Q: The target is a bacterial HotDog ACOT-type domain-containing protein, with this sequence: MDFREPIMVGELVIMKASVNWVGRTSMEVGVRVESENILTGVRRHTNSCYTTFVALDASGTPTEVPALVCQTAEERRRNGAGAERRRLRLAERDAERMRQRQ

The starting minibinder is: PSSISLSFDPKNRILTARVPKELEDILQFYVMPDGPRYIVNLSFKGRVSEEILEEFEEAASDAFPDYDVLLIMKSGDRTRTVELKAR

A model of the two together, with the target as the first chain:
């Protein structure tokens, strides 16, 4: 898919991203999304999702993630929740793999 | 007038992108502290035009006037890296 032209649009999206949790070479990024109608200014459809990224260096090569120092209670809360999501995801993969062993 | 803007909240480490809806499913991004600078990764599924990449580069420069930034933009199979200096 190529996006080659400036788009005259009826809606914009507002995407707010922050790093919740870091592993060795990967990180979880929390994203909150709203849409905005540019003619009326009305915002709607708040969504939240979590995306996993592999950390990249200046050449675009995977590298170790810098340490994440949580500075606020909210950052610590998001970090703990992200770590728990990763733990649950790995446990689900292990359980599925055991069911698929033949 | 650009329909692409970025803003950064250094206290909460939140990067906000205001972009056309067509970019919602294409753009993924993060911001990460790296010593005295920030790393900003903007990843696009598929190829975007040079004009769009230049708009994001300008938006990133405007969003981080007080910080050095390593800007990494991935579009299709290509990666473009730009060092932005604090003003």
């Amino acid at each position: 898919m190529d996006f080659r032209e400036p788009i005259m649009v009826g809606e914009l999206v507002i995407m707010k991203a922050s790093v919740n949790w870091v592993g060795r070479t990967s990180m979880e990024v929390g994203v909150r999304v709203e849409s905005e109608n540019i003619l009326t200014g009305v915002r709607r459809h708040t969504n939240s999702c979590y995306t996993t990224f592999v950390a990249l260096d200046a050449s675009g090569t995977p590298t170790e993630v810098p340490a994440l120092v949580c500075q606020t209670a909210e950052e610590r809360r998001r970090n703990g929740a992200g770590a728990e999501r990763r733990r649950l995801r790995l446990a689900e993969r292990d359980a599925e793999r055991m069911r698929q062993r033949q | 007038p650009s329909s692409i803007s970025l803003s950064f909240d250094p206290k909460n480490r939140i990067l906000t992108a205001r972009v056309p809806k067509e970019l919602e499913d294409i753009l993924q991004f993060y911001v990460m502290p790296d010593g005295p600078r920030y790393i900003v990764n903007l990843s696009f599924k598929g190829r975007v035009s040079e004009e769009i990449l230049e708009e994001f580069e300008e938006a990133a420069s405007d969003a981080f006037p007080d910080y050095d930034v390593l800007l990494i933009m991935k579009s299709g199979d290509r990666t473009r890296t730009v060092e932005l200096k604090a003003r």

A: Every structure here is predicted, and every effect comes from comparing computed interface scores, not from measurement.

Q: What happens with binder tyrosine 30 to phenylalanine and aspartate 62 to asparagine?

A: This candidate ranks better and becomes the current lead. On binder strand 3, Phe30 keeps the tyrosine's contacts with target Met27, Val29 and Phe53 and adds target Val19, suggesting that this nonpolar patch suits a ring without a hydroxyl. Binder Asn12 also gains hydrogen bonds to target Thr72 and Arg78. Position 62, in the binder's first helix, has no lasting target contact, but the edits' effects are not separated here.

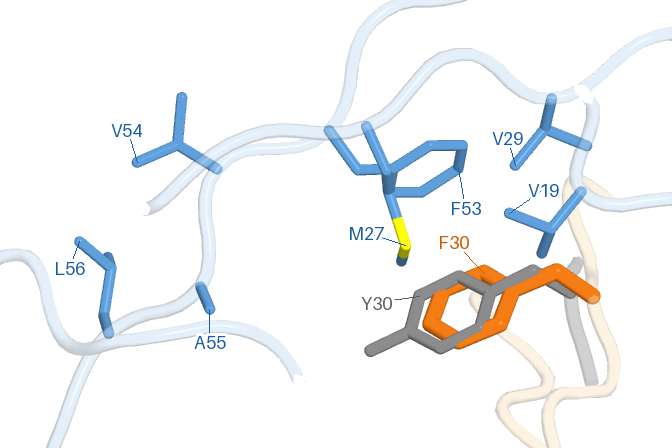
Tyrosine 30 to phenylalanine, with the old side chain gray, the new one orange, and target residues including Val19, Met27, Val29 and Phe53 blue. Here and below, any dashes link polar atoms that lie close in one sampled model; the text goes by what most predictions agree on, which may be fewer bonds.

Q: What about glutamate 22 to aspartate with phenylalanine 30 to histidine?

A: The pair is expected to hurt, so it is dropped. Binder loop residue 22 has no steady hold on the target in either form. His30 still meets target Val19, Met27 and Val29 but loses Phe53, and its polar ring may suit that patch less well.

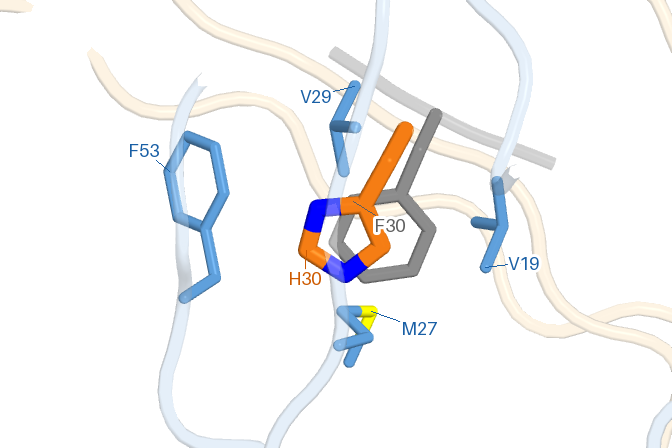
Phenylalanine 30 to histidine, beside target Val19, Met27, Val29 and Phe53.

Q: And phenylalanine 29 to isoleucine?

A: That is a predicted gain, and Ile29 joins the current lead. On binder strand 3, the phenylalanine lies against target Met15 and Ala17, while isoleucine touches only Ala17. The smaller, branched side chain may fit more easily, though the contacts alone don't explain the gain.

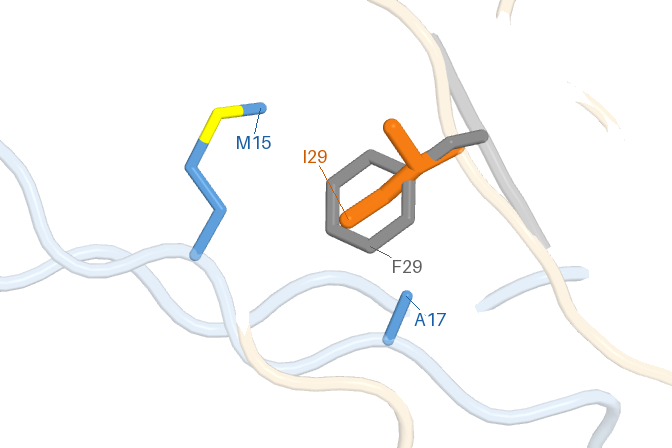
Phenylalanine 29 to isoleucine, with target Met15 and Ala17.

Q: How do glutamate 24 to methionine and methionine 32 to phenylalanine fare?

A: They rank about level with the current lead, and neither is kept. Binder loop residue 24 touches target Val13 and Val33 either way. On strand 3, Phe32 adds target Val19, Val22 and Val65 to the methionine's Met27 and Pro66, while binder Ile29 loses target Ala17. Touching more of the target does not guarantee a gain.

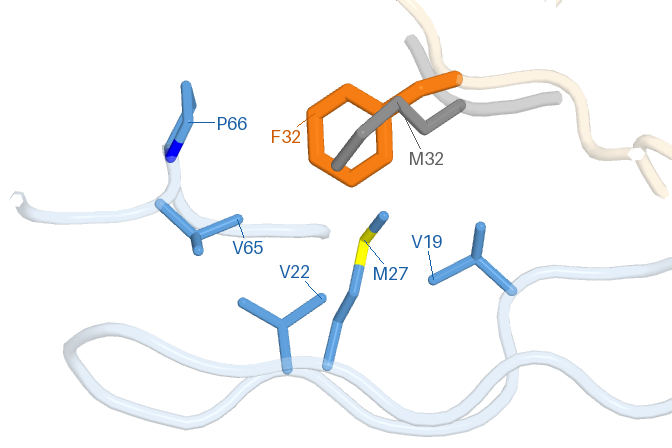
Methionine 32 to phenylalanine, among target Val19, Val22, Met27, Val65 and Pro66.

Q: What comes of arginine 13 to phenylalanine with alanine 17 to leucine?

A: A large predicted loss rules this candidate out. In the current lead, binder Arg13 hydrogen-bonds to the backbone of target Val69 and forms a salt bridge with Glu75, while binder Ala17, also on strand 2, pairs backbones with target Met15. The edited binder cannot be placed reliably, so its contacts are unknown. Losing arginine's polar bonds or crowding the paired strands could be responsible.

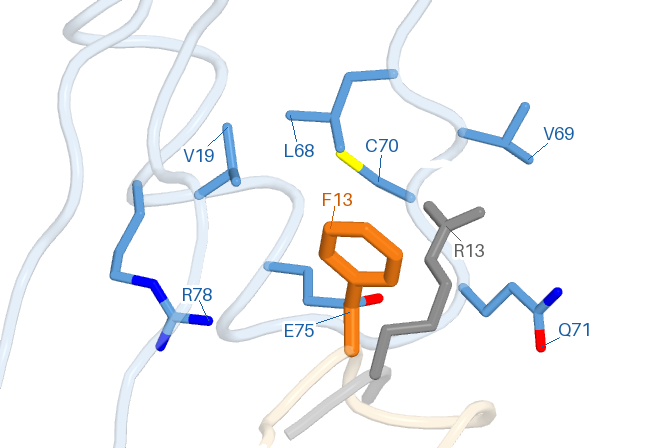
Arginine 13 to phenylalanine, with target residues including Val69, Gln71 and Glu75.

Q: What does lysine 21 to isoleucine do?

A: It ranks worse, so Lys21 stays. This binder loop position keeps its backbone hydrogen bond to target Glu11 and its contacts with Glu11 and Val13, though binder Ile29 loses target Ala17. A positive side chain plausibly suits the acidic Glu11 better than a hydrocarbon does.

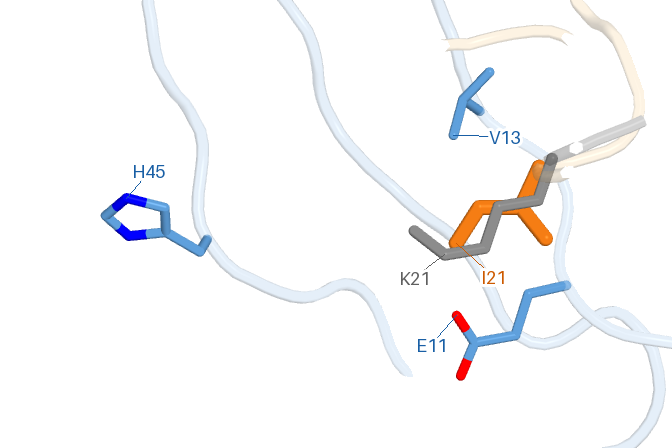
Lysine 21 to isoleucine, near target Glu11, Val13 and His45.

Q: Suppose phenylalanine 30 goes back to tyrosine?

A: The reversal is inferior by the score, and Phe30 remains. Tyr30 touches target Met27, Val29 and Phe53 but gives up target Val19. Since only a hydroxyl is added, the likely lesson is that this patch prefers a wholly nonpolar ring.

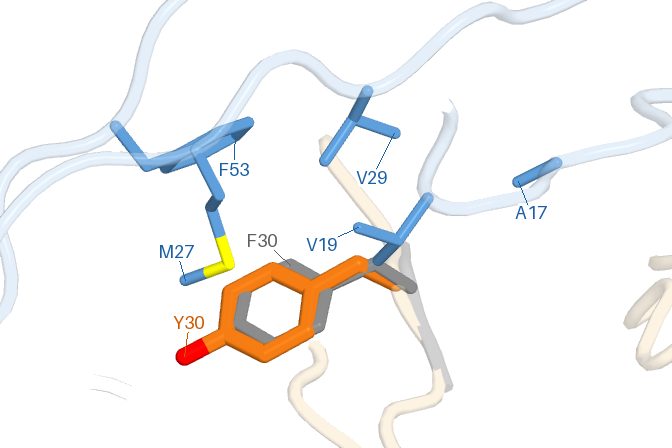
Phenylalanine 30 to tyrosine, with target Ala17, Val19, Met27, Val29 and Phe53.

Q: How about isoleucine 14 to leucine plus valine 19 to isoleucine?

A: Together they are expected to hurt and are set aside. On binder strand 2, Leu14 keeps target Lys16 and adds Ala17, while Ile19 keeps its backbone bond to target Val13 and now presses against Val13 and Met15. However, binder Glu24 loses target Val33, and binder Ile29 loses target Ala17. The new packing may displace its neighbors.

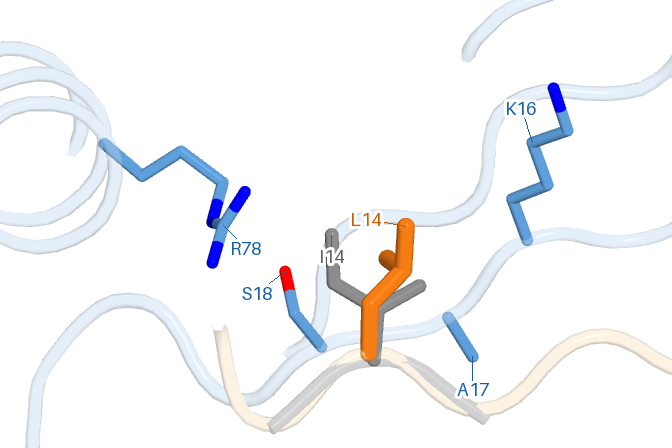
Isoleucine 14 to leucine, near target Lys16, Ala17, Ser18 and Arg78.

Q: And arginine 18 to isoleucine with phenylalanine 30 to serine?

A: This candidate ranks far worse and is discarded. On binder strand 2, Ile18 still rests on target Leu12 and Ile14 but lacks arginine's salt bridge to Glu36. Small, polar Ser30 retains only target Val29 from the ring's hydrophobic patch. Either loss could matter.

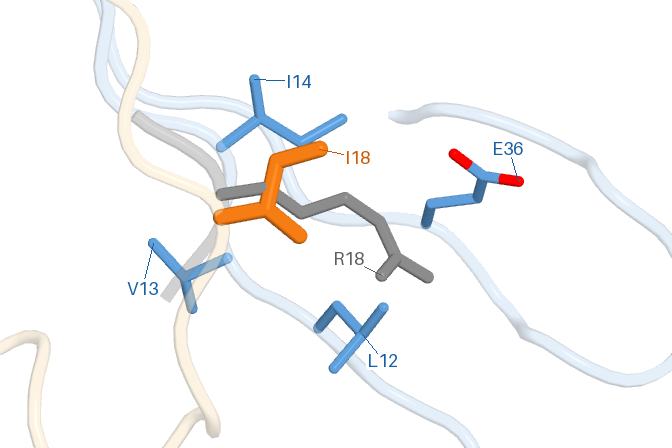
Arginine 18 to isoleucine, beside target Leu12, Val13, Ile14 and Glu36.

Q: What about glutamate 22 to aspartate alone?

A: The ranking is essentially unchanged, and Glu22 stays. In the current lead it touches target Met8, which the shorter aspartate doesn't reach. That contact seems dispensable, pointing to His30 as the likelier cause of the earlier pair's loss.

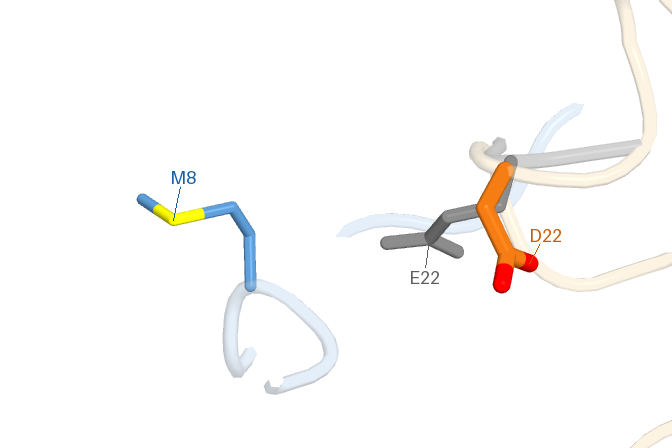
Glutamate 22 to aspartate, with target Met8.

Q: Where do arginine 18 to methionine and methionine 32 to aspartate land?

A: They are far inferior by the score, so the current lead stands. Met18 keeps target Leu12 and Ile14, but the Glu36 salt bridge again disappears. Asp32 keeps target Met27, loses Pro66 and brings a charge into nonpolar surroundings. Both are plausible costs, and this candidate cannot separate them.

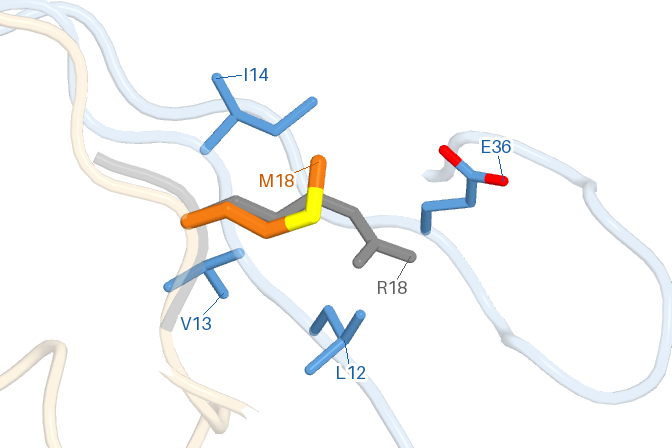
Arginine 18 to methionine, beside target Leu12, Val13, Ile14 and Glu36.

Q: What is the effect of threonine 16 to valine?

A: It is predicted to be neutral and isn't adopted. Both similarly shaped side chains lie against target Lys16 from binder strand 2, so threonine's hydroxyl appears to add little.

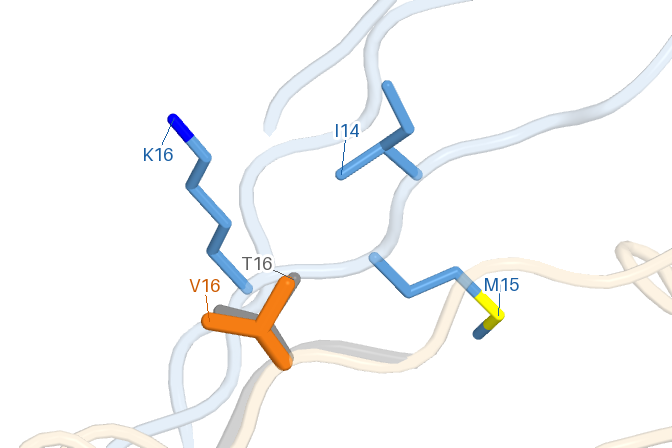
Threonine 16 to valine, alongside target Ile14, Met15 and Lys16.

Q: And glutamate 24 to arginine?

A: This one roughly ties, leaving the current lead in place. Arg24 touches target Val13 and Val33 just as glutamate does, which suggests that charge matters little here.

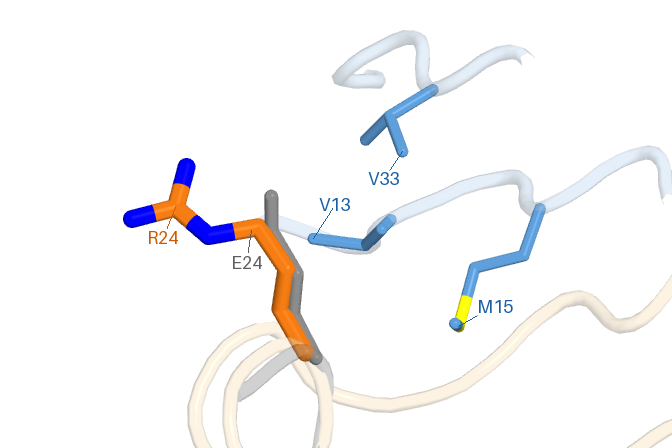
Glutamate 24 to arginine, near target Val13, Met15 and Val33.

Q: How does isoleucine 14 to valine with lysine 21 to arginine compare?

A: It ranks about the same, and neither edit carries forward. Val14 still meets target Lys16. Arg21 preserves the lysine's contacts and adds a salt bridge to target Glu11, while binder Ile29 loses target Ala17. The result is consistent with either positive residue serving at position 21.

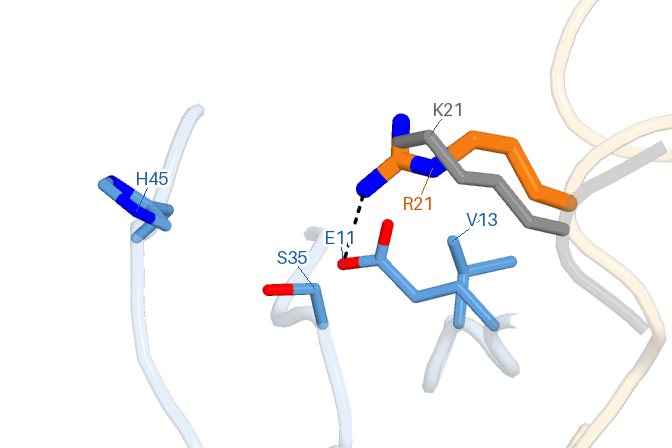
Lysine 21 to arginine, with target Glu11, Val13, Ser35 and His45.

Q: What about methionine 32 to leucine and proline 65 to arginine?

A: The pair is expected to help, and both enter the current lead. Leu32 keeps target Met27 and Pro66 and adds target Val19 and Val65. Binder loop residue 65 makes no consistent target contact before or after. Leucine may fit this nonpolar surface better than the bulkier phenylalanine, but an indirect effect of replacing the proline can't be excluded.

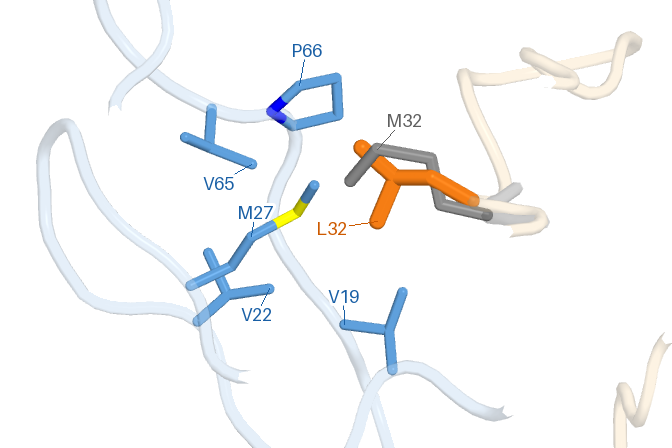
Methionine 32 to leucine, among target Val19, Val22, Met27, Val65 and Pro66.

Q: What does glutamate 24 to asparagine give?

A: There is no clear predicted change, so Glu24 stays. The shorter Asn24 holds target Val13 but lets go of Val33, apparently at little cost.

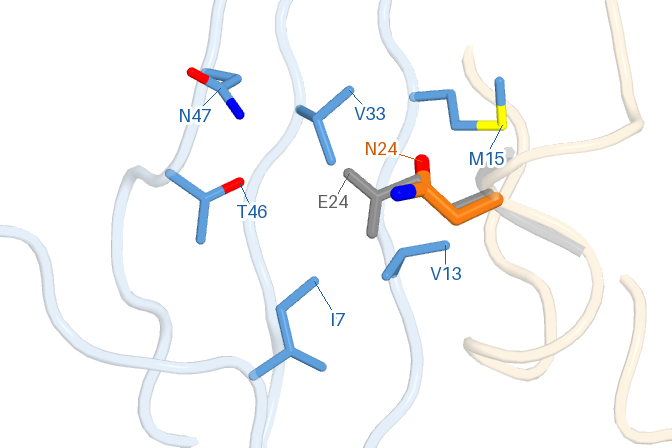
Glutamate 24 to asparagine, with target residues including Val13, Met15 and Val33.

Q: And leucine 15 to tryptophan with glutamate 24 to valine?

A: The predicted loss is large, and both are dropped. On binder strand 2, Trp15 keeps the backbone bond to target Ala17 and now also leans on that residue. Val24 keeps target Val13 but loses Val33. Elsewhere, binder Arg13 shifts from target Gln71 to Leu68, and binder Asn12 and Ile29 lose packing, although binder Lys21 gains a salt bridge to target Glu11. Given position 24's tolerance, the bulky tryptophan is the likelier cause, though it isn't tested alone.

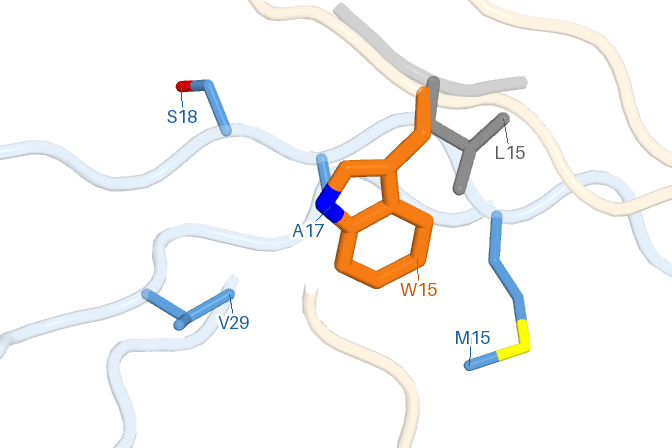
Leucine 15 to tryptophan, near target Met15, Ala17, Ser18 and Val29.

Q: Which design is best overall?

A: It carries Ile29, Phe30, Leu32, Asn62 and Arg65, ranks far better than the start, and has a confidently predicted interface. Its sequence is: PSSISLSFDPKNRILTARVPKELEDILQIFVLPDGPRYIVNLSFKGRVSEEILEEFEEAASNAFRDYDVLLIMKSGDRTRTVELKAR

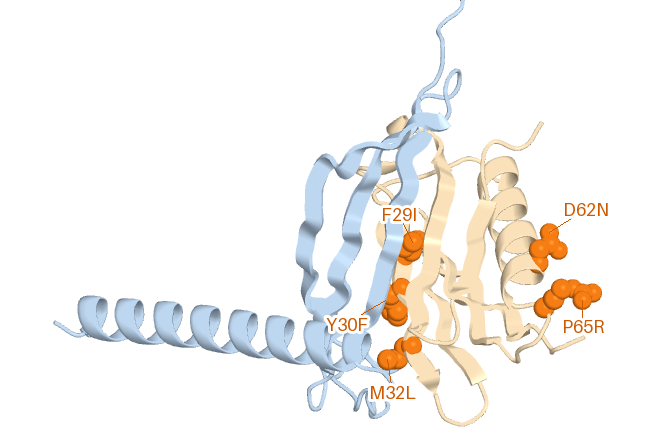
The whole final complex, with the target pale blue, the binder pale orange, and side chains that differ from the start as orange spheres.

Q: What does this target want from a binder?

A: The predictions favor a strand whose backbone, at binder positions 15, 17 and 19, pairs with target Ala17, Met15 and Val13. On strand 3 they favor nonpolar side chains: isoleucine at 29, phenylalanine at 30 against target Val19, Met27, Val29 and Phe53, and probably leucine at 32. They also favor keeping positive residues at binder 13, 18 and 21, facing target Glu75, Glu36 and Glu11, though the evidence for 13 and 18 comes only from paired edits.

Binder positions 16, 22 and 24 look tolerant. The predictions argue against polar side chains at 30 and isoleucine at 21 and, less certainly, against a negative charge at 32 or extra bulk at 15, 17 and 19.